# A nanobody on the strand and helices of a DUF4102 protein

The surface covered by this nanobody ran from an exposed β-strand, through a short loop, to an adjoining helical face, with nonpolar patches bordered by charged side chains. It belonged to a DUF4102 domain-containing protein from Gammaproteobacteria, of which the sequence here may be a single domain.

Target: MAIQAKPLTNTEVKAAKATDKELSLHDGGGLLLFVKPSGTKTWRFRYYKTTTKKRAMMAFGAYPAVSLADARRMRDETRQLLANGIDPLINRENEHQQGDGRRQRKRATSD

Starting nanobody: QVQLVETGGGLVQPGGSLKLSCAASGSISSINNMGWYRQAPGKQRELVATMFLGLPIISEDSVKGRFTISRDNAKNTVYLQMNSLKPEDTAVYYCNAFDSYYDGEQYWGQGTQVTVSS

Co-folded model of the target and the binder:
Amino acid sequence: MAIQAKPLTNTEVKAAKATDKELSLHDGGGLLLFVKPSGTKTWRFRYYKTTTKKRAMMAFGAYPAVSLADARRMRDETRQLLANGIDPLINRENEHQQGDGRRQRKRATSD
Amino acid sequence: QVQLVETGGGLVQPGGSLKLSCAASGSISSINNMGWYRQAPGKQRELVATMFLGLPIISEDSVKGRFTISRDNAKNTVYLQMNSLKPEDTAVYYCNAFDSYYDGEQYWGQGTQVTVSS
């Protein structure tokens, strides 16, 4: 079993600073805070696609507008989608009607 | 370039309701997230609710159980239904849109004032 990261605190998130390189802080469960040298802090979520098992990354928005608590909720809801076999960022292949019986979806994109 | 236009703000009494609307136009093909933030005087901008990848996410701390978000994809419009309004909800409400792919570009509307006062 891999060593699990200690969850972030609000104090750590508020105080985080990068100097020359982007800094990434880990909250666990795939949630990351990316801190740029400019001071910009963005929430990201790292995961594996359900069908291909390839790694993917998505943005949740910027701190402080998106709080640690909000980012954690976004992570948890996204993890529920993944647990149900639903990839949160859908590419062109979704046009091929995978599981489409319940949706009118989307896209250009078998939409 | 994406433009976002908010409507529906105004003055309302405590306990009242308002429905905000935000329509996106321009180069919108890459936009897959639209939602609402608010900023009260002297405070930082905070997430209120967003249609995140087709899923409604509502901030638990400030608006739990009172606000509902929905999206009309054909019109590229997101709505915020605000019920049981309180003076603490007084703020400028901003529409936000972005693409979650990588660090997609974010767009902001001009804001619409919501004032809850007796």

Residues are numbered sequentially along each chain, without an antibody numbering scheme. All structures and effects on binding were computed rather than measured, and may be mistaken.

At the outset, the binder's framework residues Y37, Q44 and L47 covered the target's P64, A65, V66 and D70. CDR2 supplied nonpolar side chains, while CDR3 lay along the target's strand at M58 and A59 and reached its R44. Each trial modified the best design so far, called the incumbent, and was compared with it.

## CDR2 and CDR3 over the strand

Trial 1 changed F to A at position 52, in CDR2, and the variant came out far behind in the prediction. The phenyl ring had rested against the target's M58 and F60. With only a methyl group there, the model could not place the binder reliably, which suggested that the ring filled an important nonpolar space. F52 stayed.

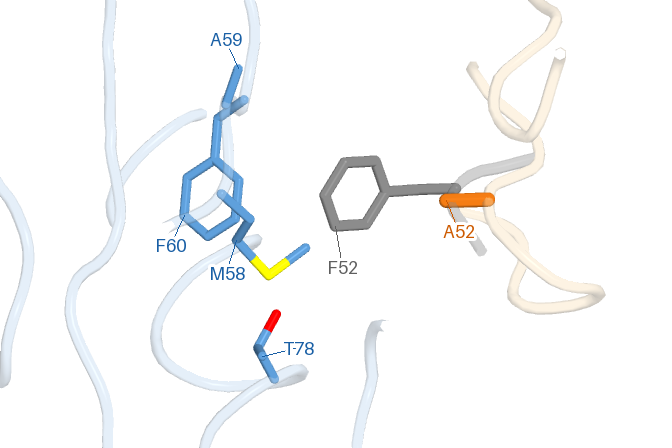
F to A at position 52, overlaid on the earlier pose near M58, A59, F60 and T78, with the old side chain gray, the new one orange and target residues blue. Only one of the repeated predictions is pictured each time, with dashes for its possible hydrogen bonds; the text counts only contacts that most of the models share.

Trial 2 combined Y to G at position 102 with Q to E at position 106, both in CDR3, and ranked far better. Both positions only grazed the target before and after, around its A59 and A62. In CDR2, L55 traded the target's L81 for E77, and F52 left M58. Glycine may have let CDR3 settle more comfortably, but neither substitution was tested alone. Both entered the incumbent.

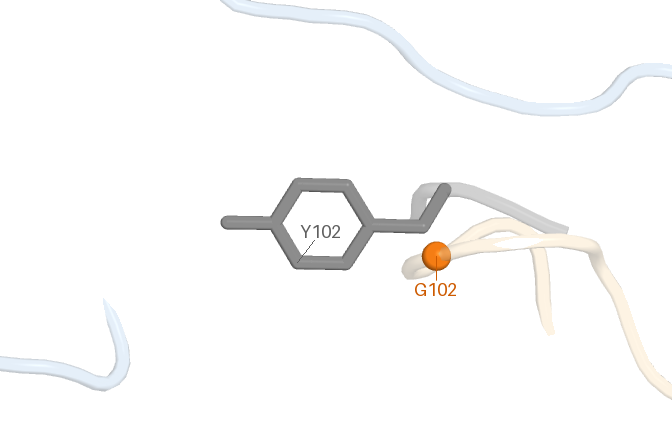
Y to G at position 102, with the old binder overlaid on the new pose and no target residue near enough to draw.

Trial 3 changed F to Y at position 98, in CDR3, giving a design expected to be a much weaker binder. Either ring lay over the target's A59, F60 and G61. The binder's S59 gained hydrogen bonds to the target's D70 and R73, but its K64 came near the like-charged R73. That repulsion, or a poorly accommodated hydroxyl, may have outweighed the gains. The incumbent kept F98.

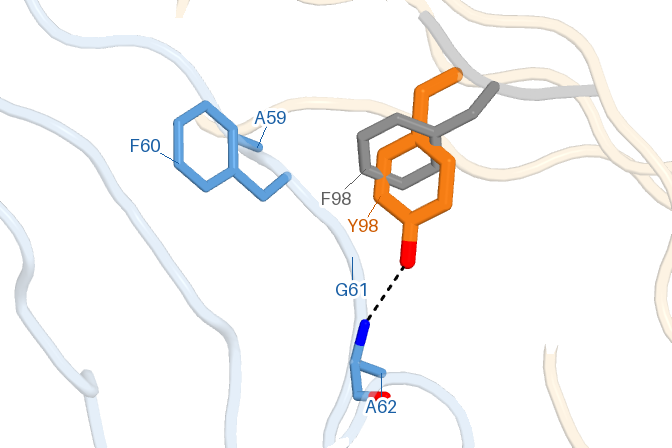
F to Y at position 98, beside the target's A59, F60, G61 and A62.

## CDR2 along the helical face

With I to Q at position 57 and G to F at position 104, trial 4 was much less likely to bind, by the model. I57 in CDR2 had leaned on the target's R73 and M74, while G104 in CDR3 skimmed its A59. No dependable arrangement emerged for the variant. Either a polar amide on the methionine patch or a bulky ring beside the strand could have been responsible, and neither was kept.

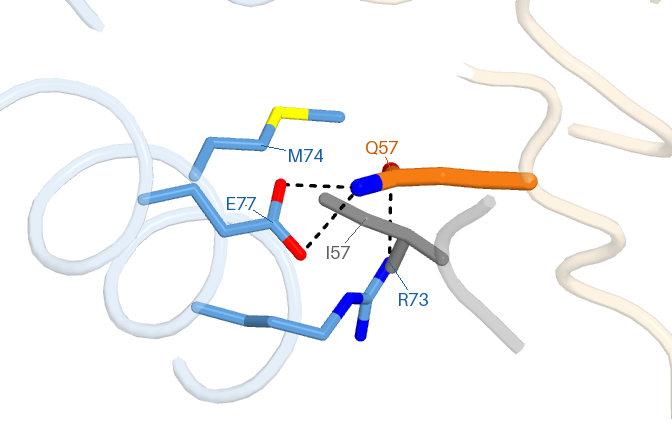
I to Q at position 57, near the target's R73, M74 and E77.

Trial 5 introduced S to V at position 29, L to I at position 53 and G to R at position 104, and ranked far worse. S29 in CDR1 had lacked a lasting partner, whereas L53 in CDR2 had fitted among the target's M58, L81 and P88. The variant's placement was uncertain. Isoleucine branches nearer the backbone than leucine and might have fitted poorly, although the companion substitutions obscured the cause. All were discarded.

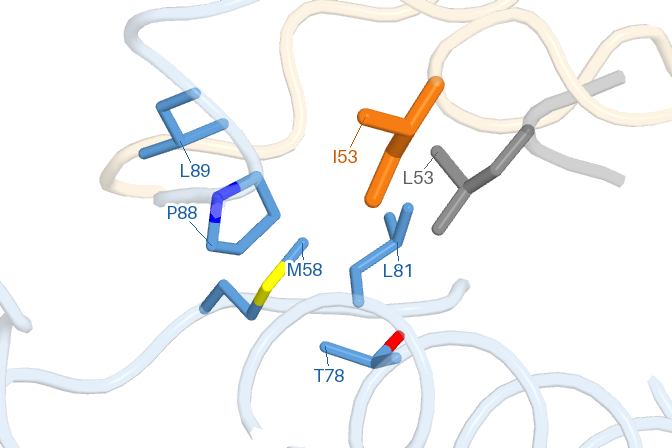
L to I at position 53, among the target's M58, T78, L81, P88 and L89.

In trial 6, S to A at position 59, in CDR2, put the design far behind in the prediction. Both side chains made only glancing contact with the target's D70 and R73. Yet the binder moved: its L53 reached the target's T78, and its S100 lost the backbone hydrogen bond to the target's A59. The serine hydroxyl, which was retained, may have helped position the binder beside these charged residues.

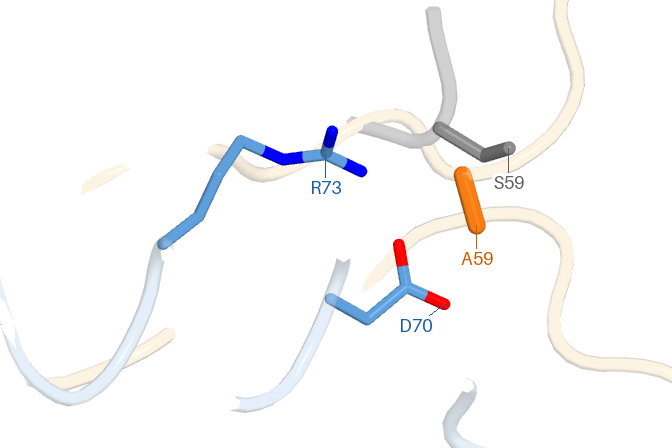
S to A at position 59, beside the target's D70 and R73.

Trial 7 paired S to D at position 59 with G to M at position 102, and was expected to be a far weaker binder. The model found no convincing complex. Aspartate would have brought a negative charge near the target's D70, and methionine added bulk where glycine had brushed its R44 and A59. Either could have disturbed the fit, and the incumbent stood.

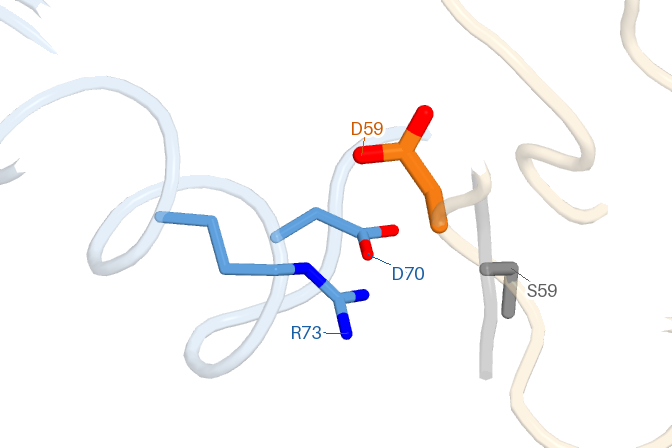
S to D at position 59, overlaid on the earlier pose near the target's D70 and R73.

Trial 8, S to L at position 29 with L to Y at position 53, ranked much worse. Position 29 still had no regular partner. The tyrosine kept the target's M58 and P88 but exchanged L81 for L89, and the binder's D99 lost a salt bridge to the target's R92. A flat ring may have suited this site less well than leucine, though its effect was not isolated. The pair was dropped.

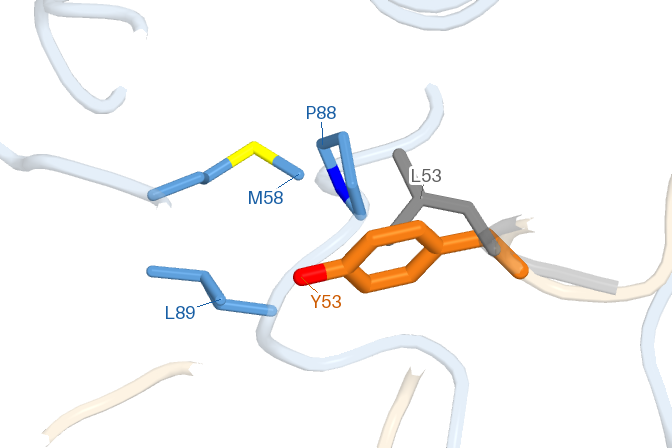
L to Y at position 53, with the old binder overlaid on the new pose near the target's M58, P88 and L89.

Trial 9 changed I to Y at position 58, in CDR2, leaving the design far less likely to bind, by the model. Isoleucine had only skirted the target's R73, yet the variant could not be positioned with any assurance. So light a contact did not explain the loss; the larger ring may have crowded the helix or disturbed the binder itself. I58 remained.

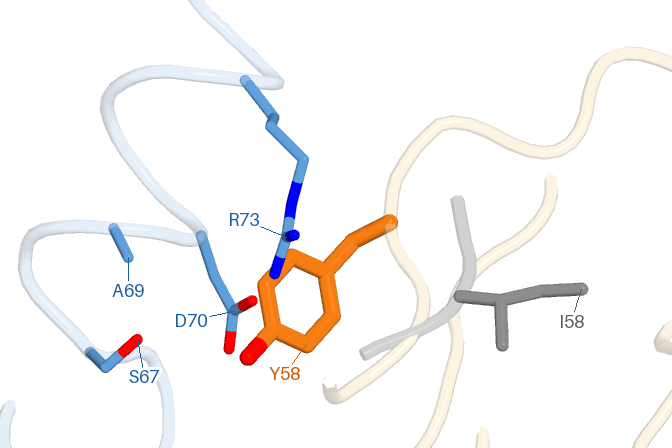
I to Y at position 58, overlaid on the earlier pose near the target's S67, A69, D70 and R73.

## The strand and its charged borders

Trial 10 made two CDR3 substitutions, S to G at position 100 and G to M at position 104, and came out far behind in the prediction. Glycine preserved the backbone pairing with the target's A59 but lost serine's additional hydrogen bond there and its contact with M58. Methionine settled on the target's A59 and G61, the binder slid, and its D103 lost the salt bridge to the target's R44. The added packing apparently could not repay these losses, and neither substitution was adopted.

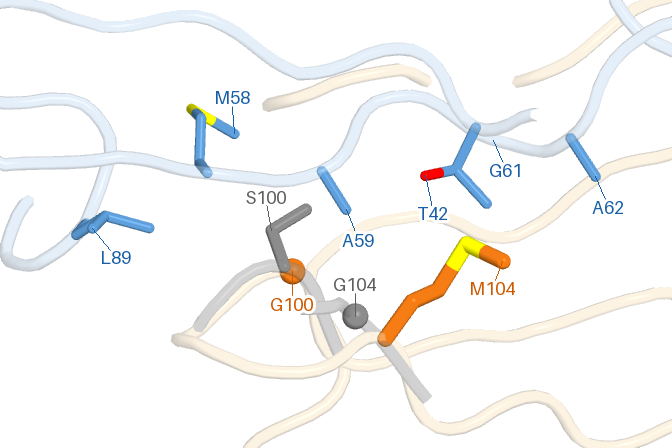
S to G at position 100 and G to M at position 104, near the target's M58, A59 and G61.

Trial 11 changed I to Y at position 31, in CDR1, and ranked better. Neither residue touched the target consistently, although the binder's I58 gained a backbone hydrogen bond with the target's R73. The local contacts offered no explanation, so the benefit may have been indirect. Y31 joined the incumbent.

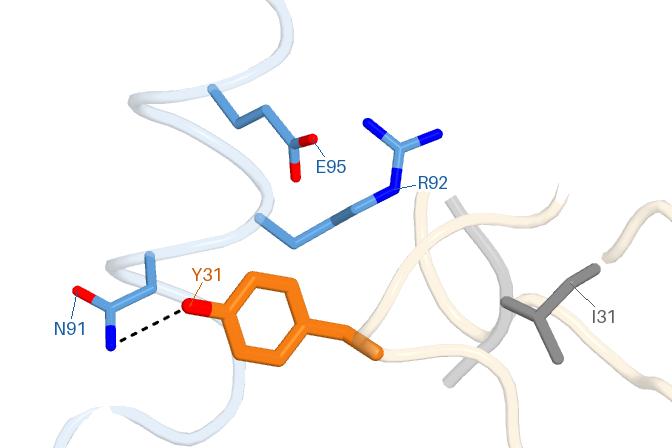
I to Y at position 31, with the old binder overlaid on the new pose near the target's N91, R92 and E95.

Trial 12 combined L to V at position 55 with G to I at position 102, and was expected to be a weaker binder. Valine maintained leucine's contact with the target's E77, and isoleucine pressed against its R44, M57 and A59. The binder's S29 gained a hydrogen bond to the target's E95, but the salt bridge from D103 to the target's R44 disappeared. Bulk at position 102 may have displaced that neighboring charge pair. The incumbent was unchanged.

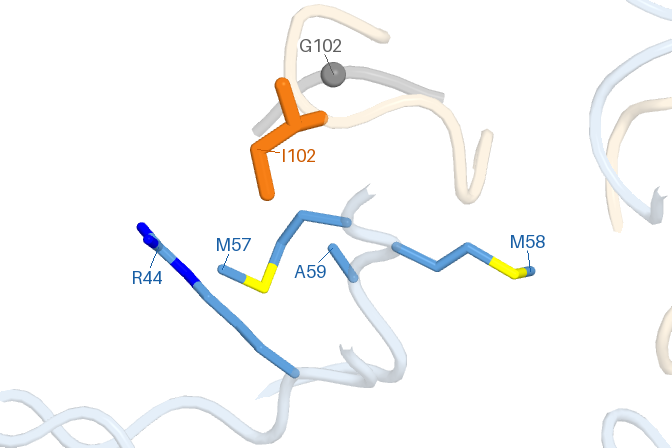
G to I at position 102, beside the target's R44, M57, M58 and A59.

In trial 13, F to R at position 52 ranked far worse. The ring had by then been nestled against the target's F60 and M74, and arginine left the model without a credible docking arrangement. Since the small alanine and the long, charged arginine had both fared badly, the site appeared to need nonpolar bulk. F52 was again retained.

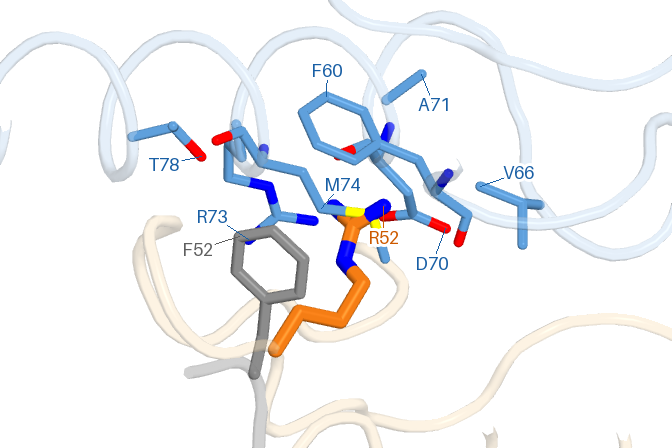
F to R at position 52, overlaid on the earlier pose near the target's F60, V66, R73 and M74.

Trial 14 brought together N to D at position 32, F to H at position 98 and D to E at position 103, and came out ahead in the prediction. Where asparagine in CDR1 had lacked a partner, aspartate formed a salt bridge with the target's R92. Histidine covered the same strand residues as phenylalanine, and glutamate preserved the bridge to the target's R44. The binder's S29 and Y31 also engaged the target's E95, and its L53 reached the target's T78. The new charge pair was a plausible contributor, but the three substitutions were tested, and carried forward, only together.

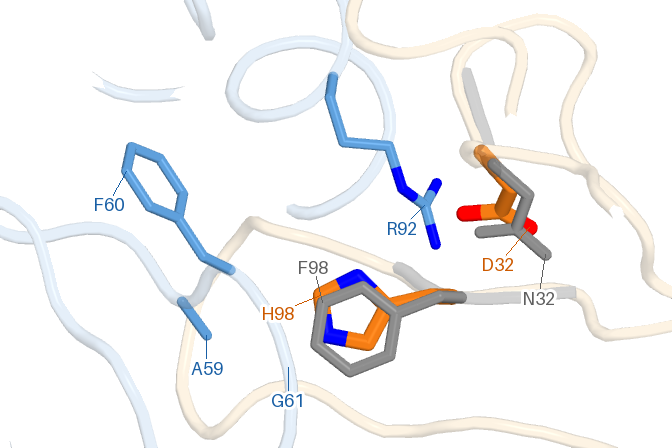
F to H at position 98 and N to D at position 32, with the target's A59, F60, G61 and R92.

## The nonpolar side chains of CDR2

Trial 15, L to P at position 53 with G to E at position 104, was much less likely to bind, by the model. Leucine had bridged the target's M58, T78 and L81, whereas neither new residue held any lasting contact. The binder shifted, separating its S29, I57 and S59 from the target's E95, R73 and D70, respectively. Proline may have distorted CDR2, though the glutamate could have contributed too. Both were set aside.

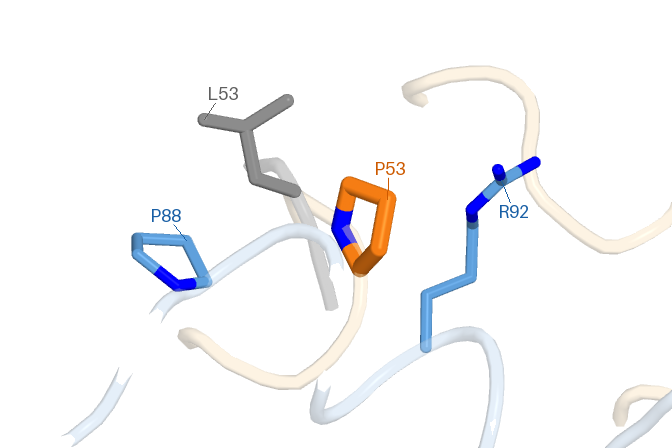
L to P at position 53, with the old binder overlaid on the new pose near the target's P88 and R92.

Trial 16 introduced L to K at position 55, I to N at position 57 and G to F at position 104, and ranked far worse. The binder adopted another orientation. Lysine lost the target's E77 despite its complementary charge, asparagine left R73 and M74 for A65, and phenylalanine spread over R44 and M57 through A59. A more polar CDR2 and a bulkier CDR3 may together have favored this rearrangement. None was kept.

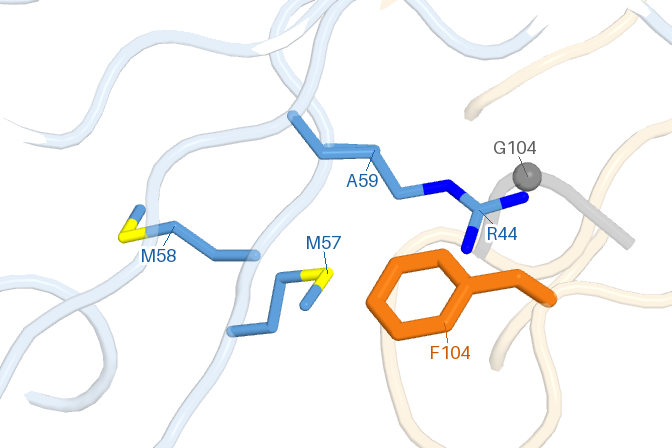
G to F at position 104, with the old binder overlaid on the new pose near the target's R44, M57, M58 and A59.

## What the target wants from a binder

The best design came from trial 14. It ranked far better than the start, had a confidently modelled interface, and differed in carrying Y31, D32, H98, G102, E103 and E106.

Final nanobody: QVQLVETGGGLVQPGGSLKLSCAASGSISSYDNMGWYRQAPGKQRELVATMFLGLPIISEDSVKGRFTISRDNAKNTVYLQMNSLKPEDTAVYYCNAHDSYGEGEEYWGQGTQVTVSS

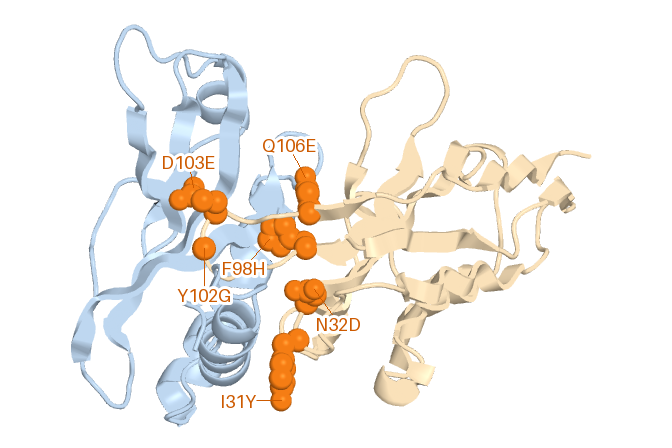
The whole final complex, with the target pale blue, the binder pale orange and side chains differing from the start as orange spheres.

The predictions favored a nonpolar CDR2, with F52 against the target's F60 and M74, L53 among its M58, T78 and L81, and I57 on its R73 and M74. The evidence was firmest for F52, which was varied alone. Nearby, they favored I58 and the small hydroxyl of S59, which bonded to the target's D70. The framework contacts on the target's loop persisted but went untested.

Along the strand, the preferred designs had phenylalanine or histidine at position 98, and S100 hydrogen-bonded to the target's A59. At the borders, they offered acidic side chains to the target's arginines, position 103 to R44 and D32 and D99 to R92, with Y31 and Y101 lying against the helix that bears R92.

The predictions argued against shrinking or charging F52, against tyrosine at positions 58 and 98, and against removing the S59 hydroxyl. Replacing L53, making I57 polar, or enlarging G102 or G104 also fared poorly, though always alongside other substitutions. Added contact beside the strand did not pay when the existing salt bridge or orientation was lost.